The target is a DUF3630 family protein from Gammaproteobacteria, possibly a single domain of it.

Target sequence: MSWMPISKDALENEIASQCKDISDEELAYFNKIRVPLESVKIERWGNTESGFVVAKVGATIIFYEDIEEGFEITELNEQGAISDYGASQFTLQQVINQLRASTS

The binder is a nanobody of 114 residues, numbered sequentially along the chain rather than by an antibody scheme.

Starting sequence: QVQLQESGGGLVQAGGSLRLSCAASGSVTIFHRLGWYRQAPGKQREFVAISKDEMLFYAGSVKGRFTISRDNAKNTVYLQMNSLEPEDTAVYYCNVKVDHIRYWGQGTQVTVSA

In silico complex, binder last:
């Protein structure tokens, strides 16, 4: 069976689910930085695939790594693609709090 | 609760092989997603291999040399590492996710000498 990336609807459901368990302050911050899910190329593991940017703060973006099933923090490359990121596998709450701390 | 214990690391000459094991214990006996990661000194932790829903994913640098596998009866995940190179030197970690909780092992050192 070929790999199938997460759908936009499935990712929206995942985000909504994780939003239920964060504080009002965390949610307010997320709503300030989130973007409408925007398709983006991901260059990963020898392939070019599709994914979604979830939030942006300046040059920093948050996307959902759907194979590892966690959020990652990175920057888009010069071609506007995701290509270099860690293996953090953050929850949405963890990403929010890391960005709040670094931008305060 | 899930606990992970890696083993099988060690010192090996370039061109050699090692098999890493990750034994899981606790309340979960079947994992839909499990993976191997590694971290070399001064570098970020990087992806090595993932087994997810009958799909296998490998980092380009290890494809063809490393094989991830599992023995569900023993709750154990393996990483067979062949044709090892000095660049494979790192601490290797196994990782599983159950219900939104990530579990990491403590790591096992792999050192490949020239």
């Amino acid at each position: 069976m070929s790999w199938m990336p997460i759908s936009k609807d499935a990712l929206e459901n995942e985000i909504a689910s994780q939003c239920k368990d964060i504080s009002d302050e965390e949610l307010a911050y997320f709503n300030k930085i989130r973007v409408p899910l925007e398709s983006v190329k991901i260059e990963r593991w020898g392939n070019t695939e599709s994914g979604f940017v979830v939030a942006k703060v300046g040059a920093t973006i948050i996307f959902y790594e759907d194979i590892e099933e966690g959020f990652e923090i990175t920057e888009l490359n010069e071609q506007g693609a995701i290509s270099d990121y860690g293996a953090s596998q953050f929850t949405l709450q963890q990403v929010i709090n890391q960005l709040r701390a670094s931008t305060s | 609760q899930v606990q992970l214990q890696e083993s099988g690391g060690g010192l090996v000459q370039a061109g050699g092989s090692l098999r890493l094991s990750c034994a899981a214990s606790g309340s979960v006996t079947i994992f839909h997603r499990l993976g191997w990661y590694r971290q070399a000194p001064g570098k970020q932790r990087e992806f090595v291999a993932i087994s997810k829903d009958e799909m296998l994913f490998y980092a380009g640098s290890v494809k063809g040399r490393f094989t991830i596998s599992r023995d569900n009866a023993k709750n154990t995940v393996y990483l067979q590492m062949n044709s090892l190179e000095p660049e494979d030197t790192a601490v290797y970690y196994c990782n599983v996710k159950v219900d939104h909780i990530r579990y990491w092992g403590q790591g096992t050192q792999v050192t490949v000498s020239a």

The site on the target consists mostly of loops. It includes the N-terminus, Trp45, an acidic stretch from Asp66 to Glu69, residues from Asp84 to Thr91 and part of a helix. All structures and outcomes here are computed predictions, untested by experiment. Each round alters the best binder so far, called the reference.

## Round 1: Positions 52 and 102

Problem: What happens with Lys52→Phe in CDR2 and Arg102→Phe in CDR3?

Solution: Predicted affinity is lower, and the model cannot place the binder with confidence. Lys52 forms a salt bridge with target Glu69, and Arg102 hydrogen-bonds to target Gln89 and the Glu69 backbone. Phenylalanine can do neither, but the two changes cannot be judged separately.

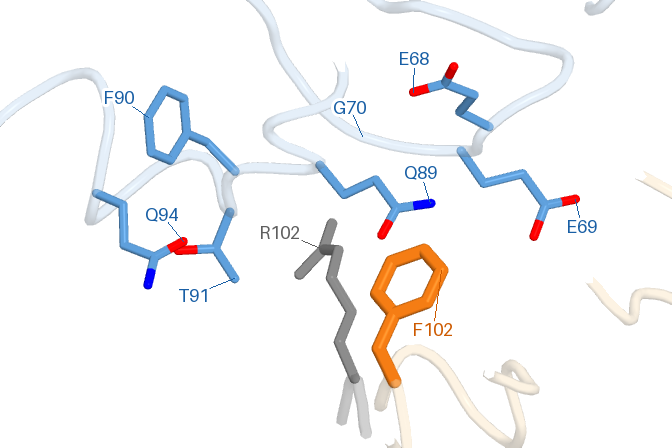
Arg102→Phe near target Glu69 and Gln89, with the old side chain gray, the new one orange and target residues blue. Only one of the repeated predictions is pictured each time, with dashes for its possible hydrogen bonds; the text goes by what most predictions agree on, which may be fewer bonds.

## Round 2: Positions 95 and 102

Problem: How do Asn95→Ile and Arg102→Asp fare together in CDR3?

Solution: Computed binding goes down, again without a reliable pose. Asn95 only grazes target Gln89. Aspartate at 102 would bring negative charge toward the acidic stretch, a plausible cause that this pairing cannot isolate.

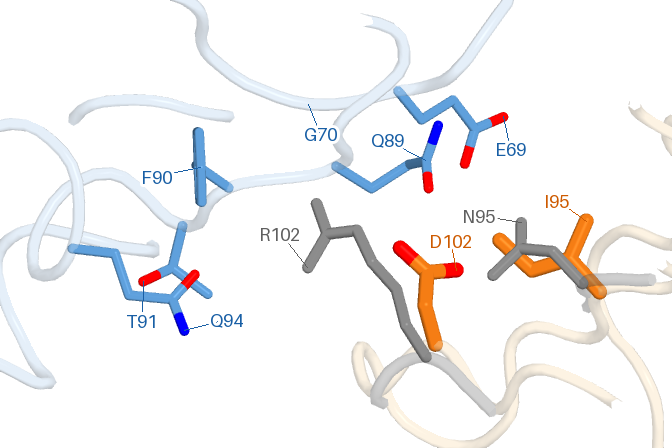
Asn95→Ile and Arg102→Asp near target Glu69, Gln89 and Thr91.

## Round 3: Position 33

Problem: What does Arg33→Leu do in CDR1?

Solution: The design is predicted to bind more tightly and becomes the reference. Arg33 lies against target Glu68 without forming a salt bridge, whereas leucine rests on target Glu69. Binder Tyr37 also gains packing against target Gln89. A compact nonpolar side chain may fit better than an unpaired charge.

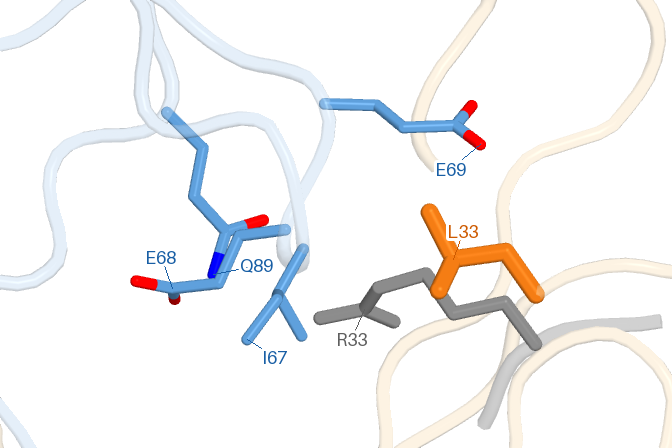
Arg33→Leu beside target Glu68 and Glu69.

## Round 4: Position 102

Problem: What follows from Arg102→His in CDR3?

Solution: Predicted affinity is higher, so histidine stays. Like arginine, it hydrogen-bonds to the backbone of target Glu68 and Glu69. It still packs against target Gln89 but loses the hydrogen bond there. Binder Arg45 gains a backbone hydrogen bond with target Ala87, suggesting that the shorter side chain lets the surrounding interface settle.

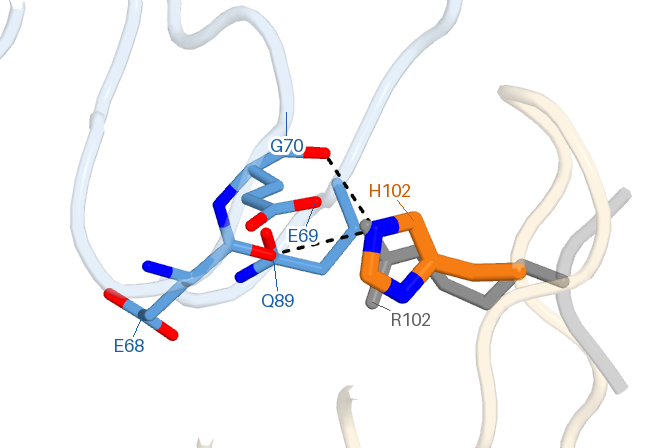
Arg102→His beside target Glu68, Glu69 and Gln89.

## Round 5: Positions 33 and 57

Problem: What comes of Leu33→Ala in CDR1 with Phe57→Ile in CDR2?

Solution: The design is far less likely to bind, by the model, and its placement is uncertain. Leu33 covers target Glu69, while Phe57 sits against the target's hydrophobic Trp3, Trp45 and Ile67. Both replacements are smaller, so lost packing at either position could be responsible.

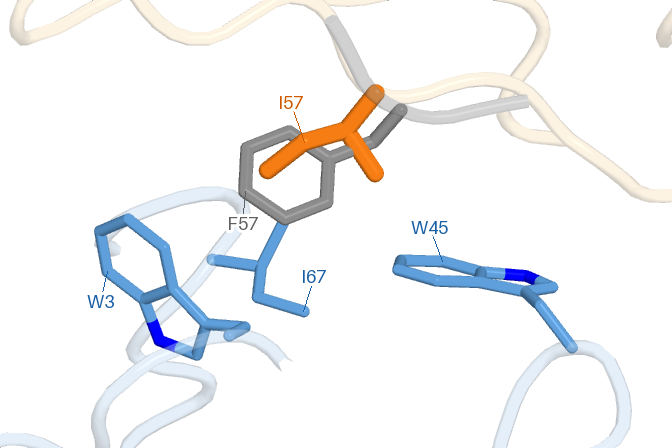
Phe57→Ile near target Trp3, Trp45 and Ile67.

## Round 6: Positions 50 and 55

Problem: How does CDR2 respond to Ile50→Leu and Met55→Asp?

Solution: Computed binding goes up, and both changes carry forward. Packing at position 50 shifts from target Glu68 to Ile67. Where methionine only leans on target Trp3, aspartate also touches Met1 and hydrogen-bonds to the Ser2 side chain and the backbone of Ser2 and Trp3. A carboxylate suits exposed backbone NH groups, though either change could supply the gain.

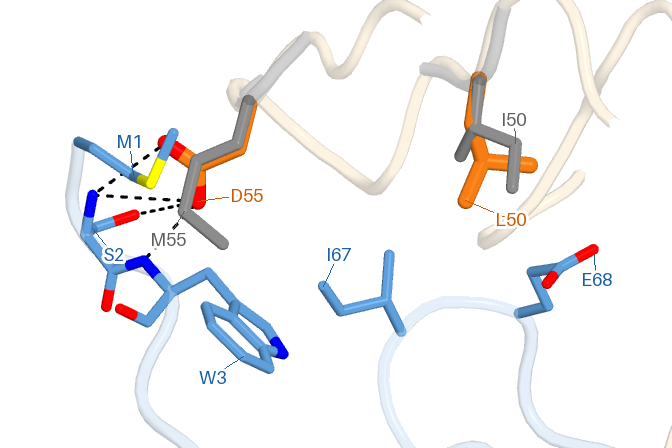
Ile50→Leu and Met55→Asp with target Met1, Ser2, Trp3 and Ile67.

## Round 7: Position 33

Problem: In this new setting, what does Leu33→Arg do?

Solution: The design is predicted to bind worse. Arginine trades packing on target Glu69 for a hydrogen bond to the target Glu68 backbone, while binder His102 loses its own bond to that backbone. The two may compete, and leucine remains.

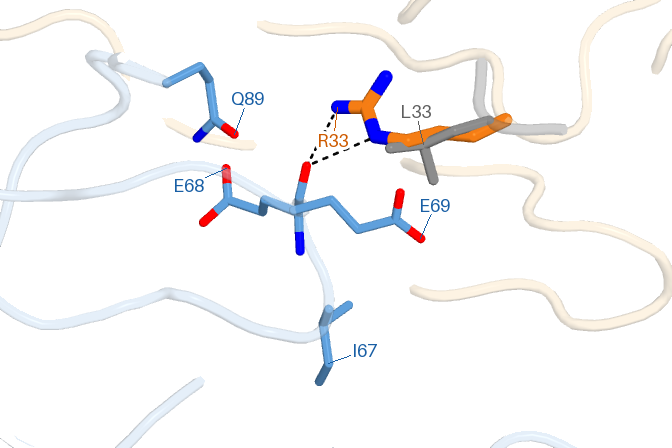
Leu33→Arg beside target Glu68 and Glu69.

## Round 8: Positions 32 and 101

Problem: What about His32→Arg in CDR1 with Ile101→Thr in CDR3?

Solution: The model makes this design more likely to bind, and it is the new reference. At position 32, a hydrogen bond to target Glu69 becomes a salt bridge. Position 101 only brushes target Thr91 either way, but neighboring His100 gains hydrogen bonds to target Glu14 and Ser17. The charge pair is an appealing explanation, though its share is unknown.

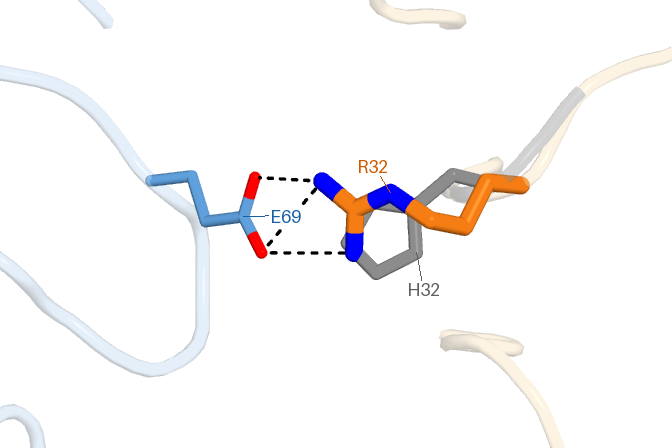
His32→Arg beside target Glu69.

## Round 9: Position 52

Problem: How does Lys52→Leu fare in CDR2?

Solution: Predicted affinity is about the same, and lysine stays. Leucine keeps contact with target Trp3 but gives up the Glu69 salt bridge and hydrogen bonds to the Asp66 and Ile67 backbone. Perhaps those bonds barely repay the cost of drawing lysine out of water.

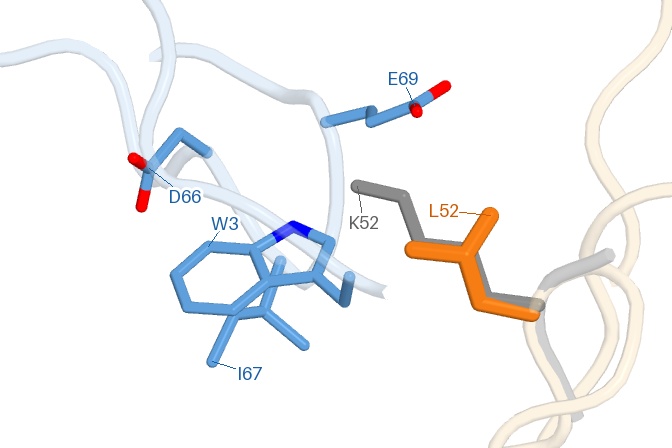
Lys52→Leu among target Trp3, Asp66, Ile67 and Glu69.

## Round 10: Position 102

Problem: What does His102→Arg do at this stage?

Solution: The design is predicted to bind more weakly, so histidine is retained. Arginine keeps the backbone hydrogen bonds and adds a bond to target Gln89. However, the binder's framework loses contacts: Gln44 with target Asp84, Arg45 with Ala87 and Phe47 with Glu68. A local gain seems to cost a wider fit.

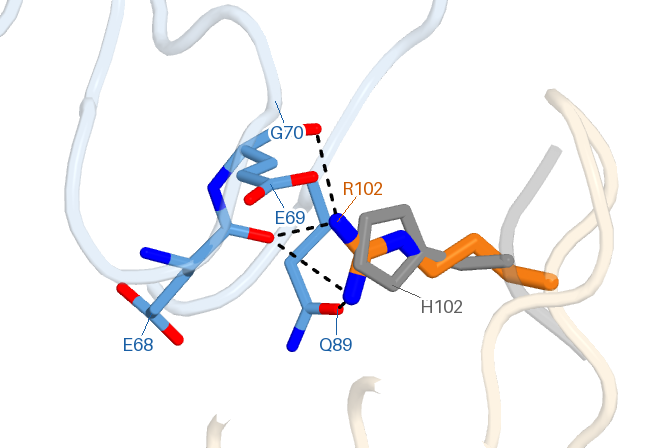
His102→Arg beside target Glu68, Glu69 and Gln89.

## Round 11: Position 55

Problem: What is the effect of Asp55→Ser in CDR2?

Solution: Computed binding falls, and aspartate stays. Its hydrogen bonds to target Ser2 and Trp3 disappear, leaving serine scarcely in contact, and binder Phe57 loses target Met1. Holding the N-terminus probably needs the carboxylate's reach or charge.

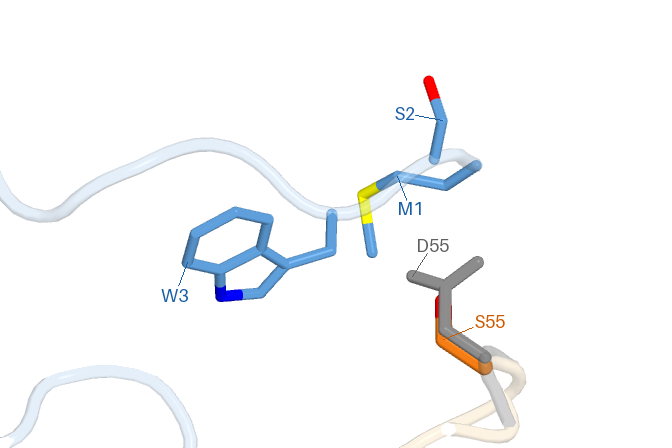
Asp55→Ser near target Met1, Ser2 and Trp3.

## Round 12: Positions 32 and 58

Problem: What happens with Arg32→Ser in CDR1 and Tyr58→Asn in CDR2?

Solution: Predicted affinity is lower, and neither change is kept. Arg32's salt bridge to target Glu69 goes, as does Tyr58's faint contact with target Trp45. Neither replacement touches the target consistently. The salt bridge looks the larger loss, but it is not tested alone.

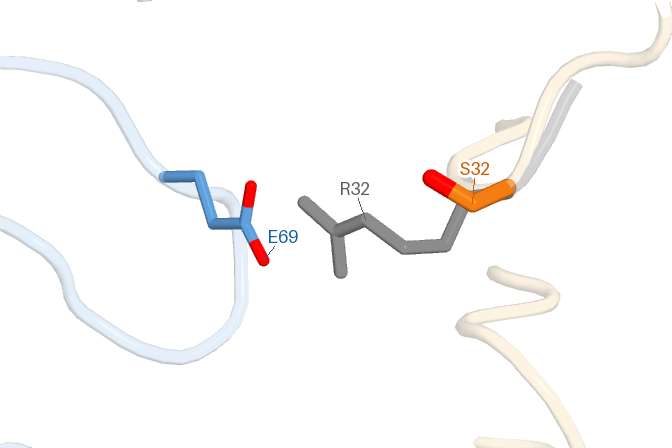
Arg32→Ser near target Glu69.

## Round 13: Position 100

Problem: How does His100→Ile fare in CDR3?

Solution: The design is predicted to bind better and becomes the reference. Isoleucine gives up histidine's hydrogen bonds to target Glu14 and Ser17, keeps packing against Gln18 and adds Thr91. Binder Leu50 also picks up target Glu68. Covering the nonpolar parts of polar residues may be worth more here than hydrogen bonds that water can replace.

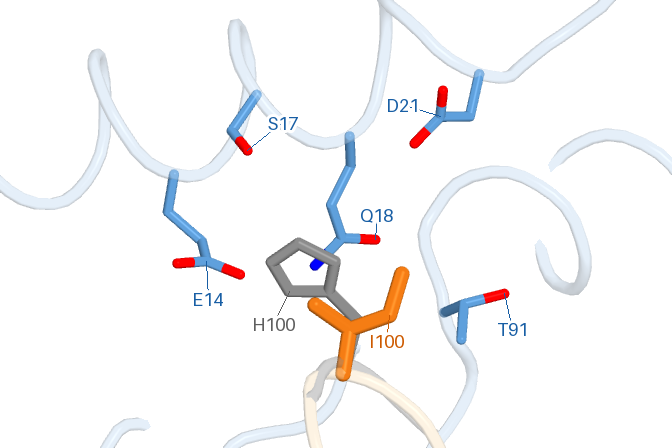
His100→Ile near target Glu14, Ser17, Gln18 and Thr91.

## Round 14: Position 97

Problem: What does Lys97→Thr do in CDR3?

Solution: Computed binding goes down, so lysine remains. Lysine packs against target Glu69 and forms a salt bridge with it, while threonine makes no lasting contact. That loss need not be the cause, since threonine's branched shape could itself disturb the loop.

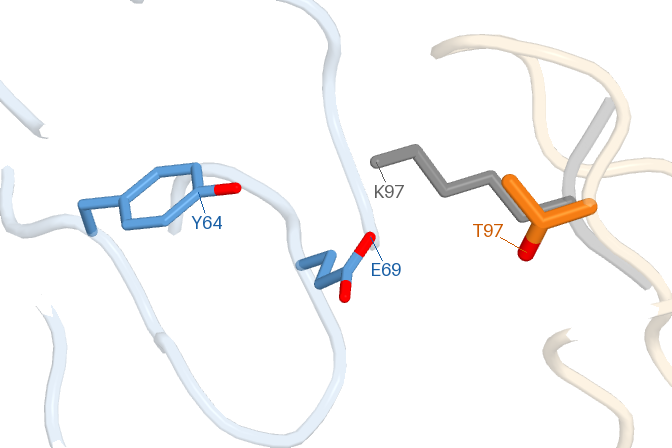
Lys97→Thr near target Tyr64 and Glu69.

## Round 15: Position 95

Problem: What comes of Asn95→Thr at the base of CDR3?

Solution: This design is less likely to bind, by the model, and is set aside. Only a glancing contact with target Gln89 is lost directly. However, binder His102 loses its hydrogen bond to the target Glu69 backbone, and binder Gln44 leaves target Gly86. Asparagine may help position its neighbors.

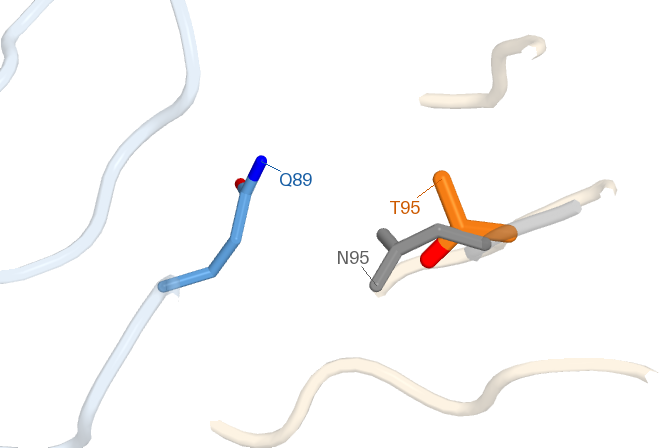
Asn95→Thr near target Gln89.

## Round 16: Position 101

Problem: How does Thr101→Asn fare in CDR3?

Solution: Computed binding is essentially unchanged, and the reference stands. Both residues just skim target Thr91, so swapping one small polar side chain for another appears to matter little.

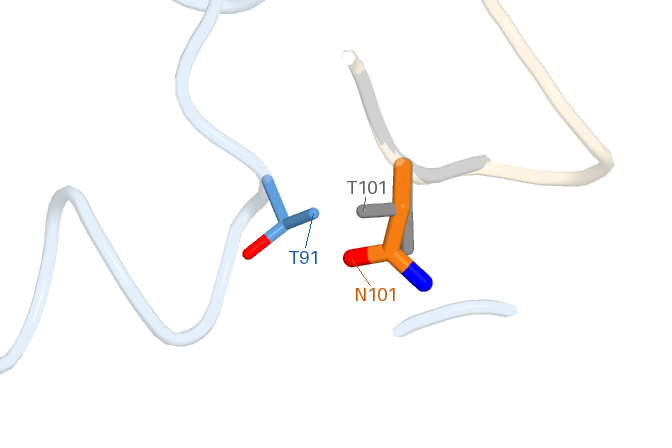
Thr101→Asn near target Thr91.

## Round 17: Position 97

Problem: What follows from Lys97→Ala?

Solution: Predicted affinity holds about level, and lysine is kept. Alanine loses the salt bridge to target Glu69 just as threonine does, while binder Trp104 gains contact with target Ala87. The bridge therefore seems dispensable, and threonine's penalty more likely reflects its own shape or polarity.

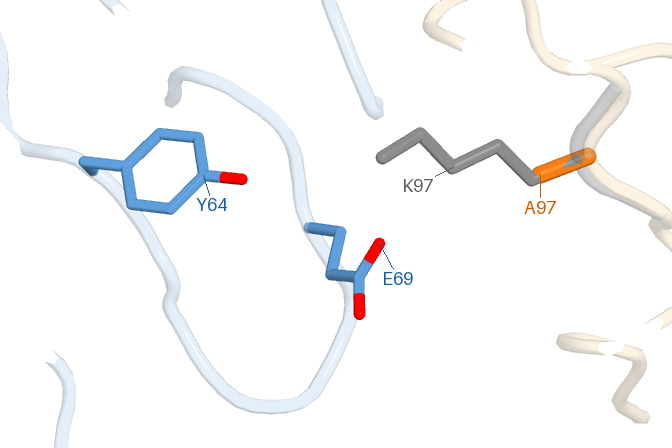
Lys97→Ala near target Tyr64 and Glu69.

## Round 18: Position 50

Problem: What does Leu50→Phe do in CDR2?

Solution: The design is predicted to bind far more weakly, and leucine stays. Both residues pack against target Ile67 and Glu68. With phenylalanine, though, binder Arg45 loses its hydrogen bonds to target Ala87, and binder Gln44 loses target Gly86. The bulkier ring may prop the framework away from that loop.

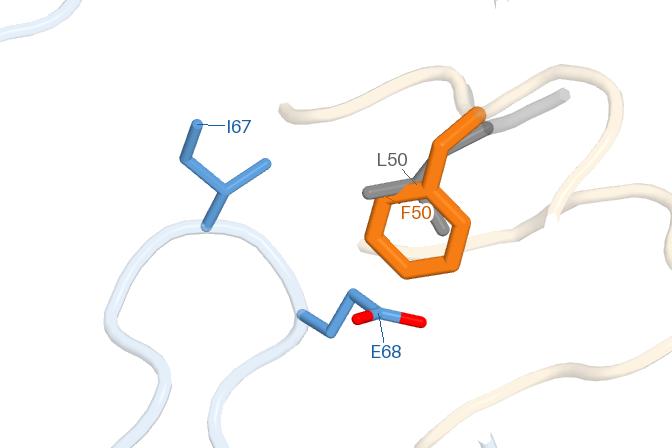
Leu50→Phe against target Ile67 and Glu68.

## Round 19: Position 57

Problem: What is the effect of Phe57→Tyr in CDR2?

Solution: Predicted affinity is much lower, so phenylalanine remains. Tyrosine still meets target Trp3, Trp45 and Ile67, but it loses Met1, as does binder Asp55. Binder Lys52 also loses target Trp3. The added hydroxyl finds no hydrogen-bond partner on the target and may disrupt this hydrophobic cluster.

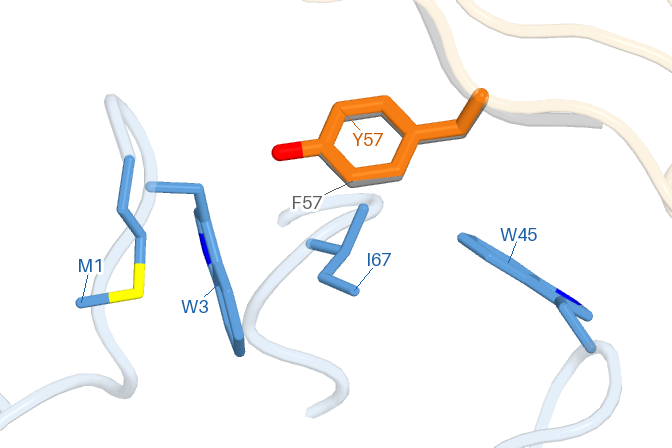
Phe57→Tyr among target Met1, Trp3, Trp45 and Ile67.

## What this target wants

The best design is the reference from round 13. It carries His32→Arg, Arg33→Leu, Ile50→Leu, Met55→Asp, His100→Ile, Ile101→Thr and Arg102→His. It is predicted to bind far better than the start, and its interface is modelled with confidence.

Final sequence: QVQLQESGGGLVQAGGSLRLSCAASGSVTIFRLLGWYRQAPGKQREFVALSKDEDLFYAGSVKGRFTISRDNAKNTVYLQMNSLEPEDTAVYYCNVKVDITHYWGQGTQVTVSA

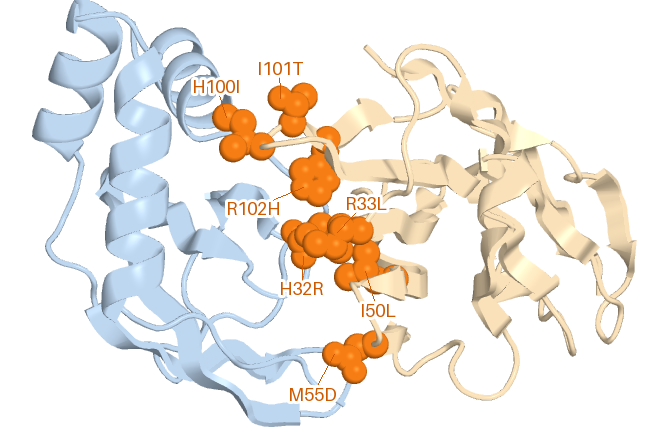
The final complex, with the target pale blue, the binder pale orange and side chains that differ from the start as orange spheres.

The predictions favor nonpolar side chains of the right size: Phe57 against the target's tryptophans and Ile67, Leu50 against Ile67 and Glu68, Leu33 against Glu69, and Ile100 against Gln18 and Thr91. They also favor Asp55 at the target's N-terminus and His102 along the backbone of its acidic stretch.

Positive charge near target Glu69 is not uniformly useful. Arg32 looks helpful, though it is never changed alone, while the salt bridges of Lys52 and Lys97 can each be given up at little predicted cost. Binder framework residues Tyr37, Gln44, Arg45 and Phe47 complete the interface, and several weaker predictions coincide with losing their contacts.

The model disfavors arginine at 33 or 102, serine at 55, and threonine at 95 or 97. Above all, it argues against an aromatic ring at 50 or an added hydroxyl at 57.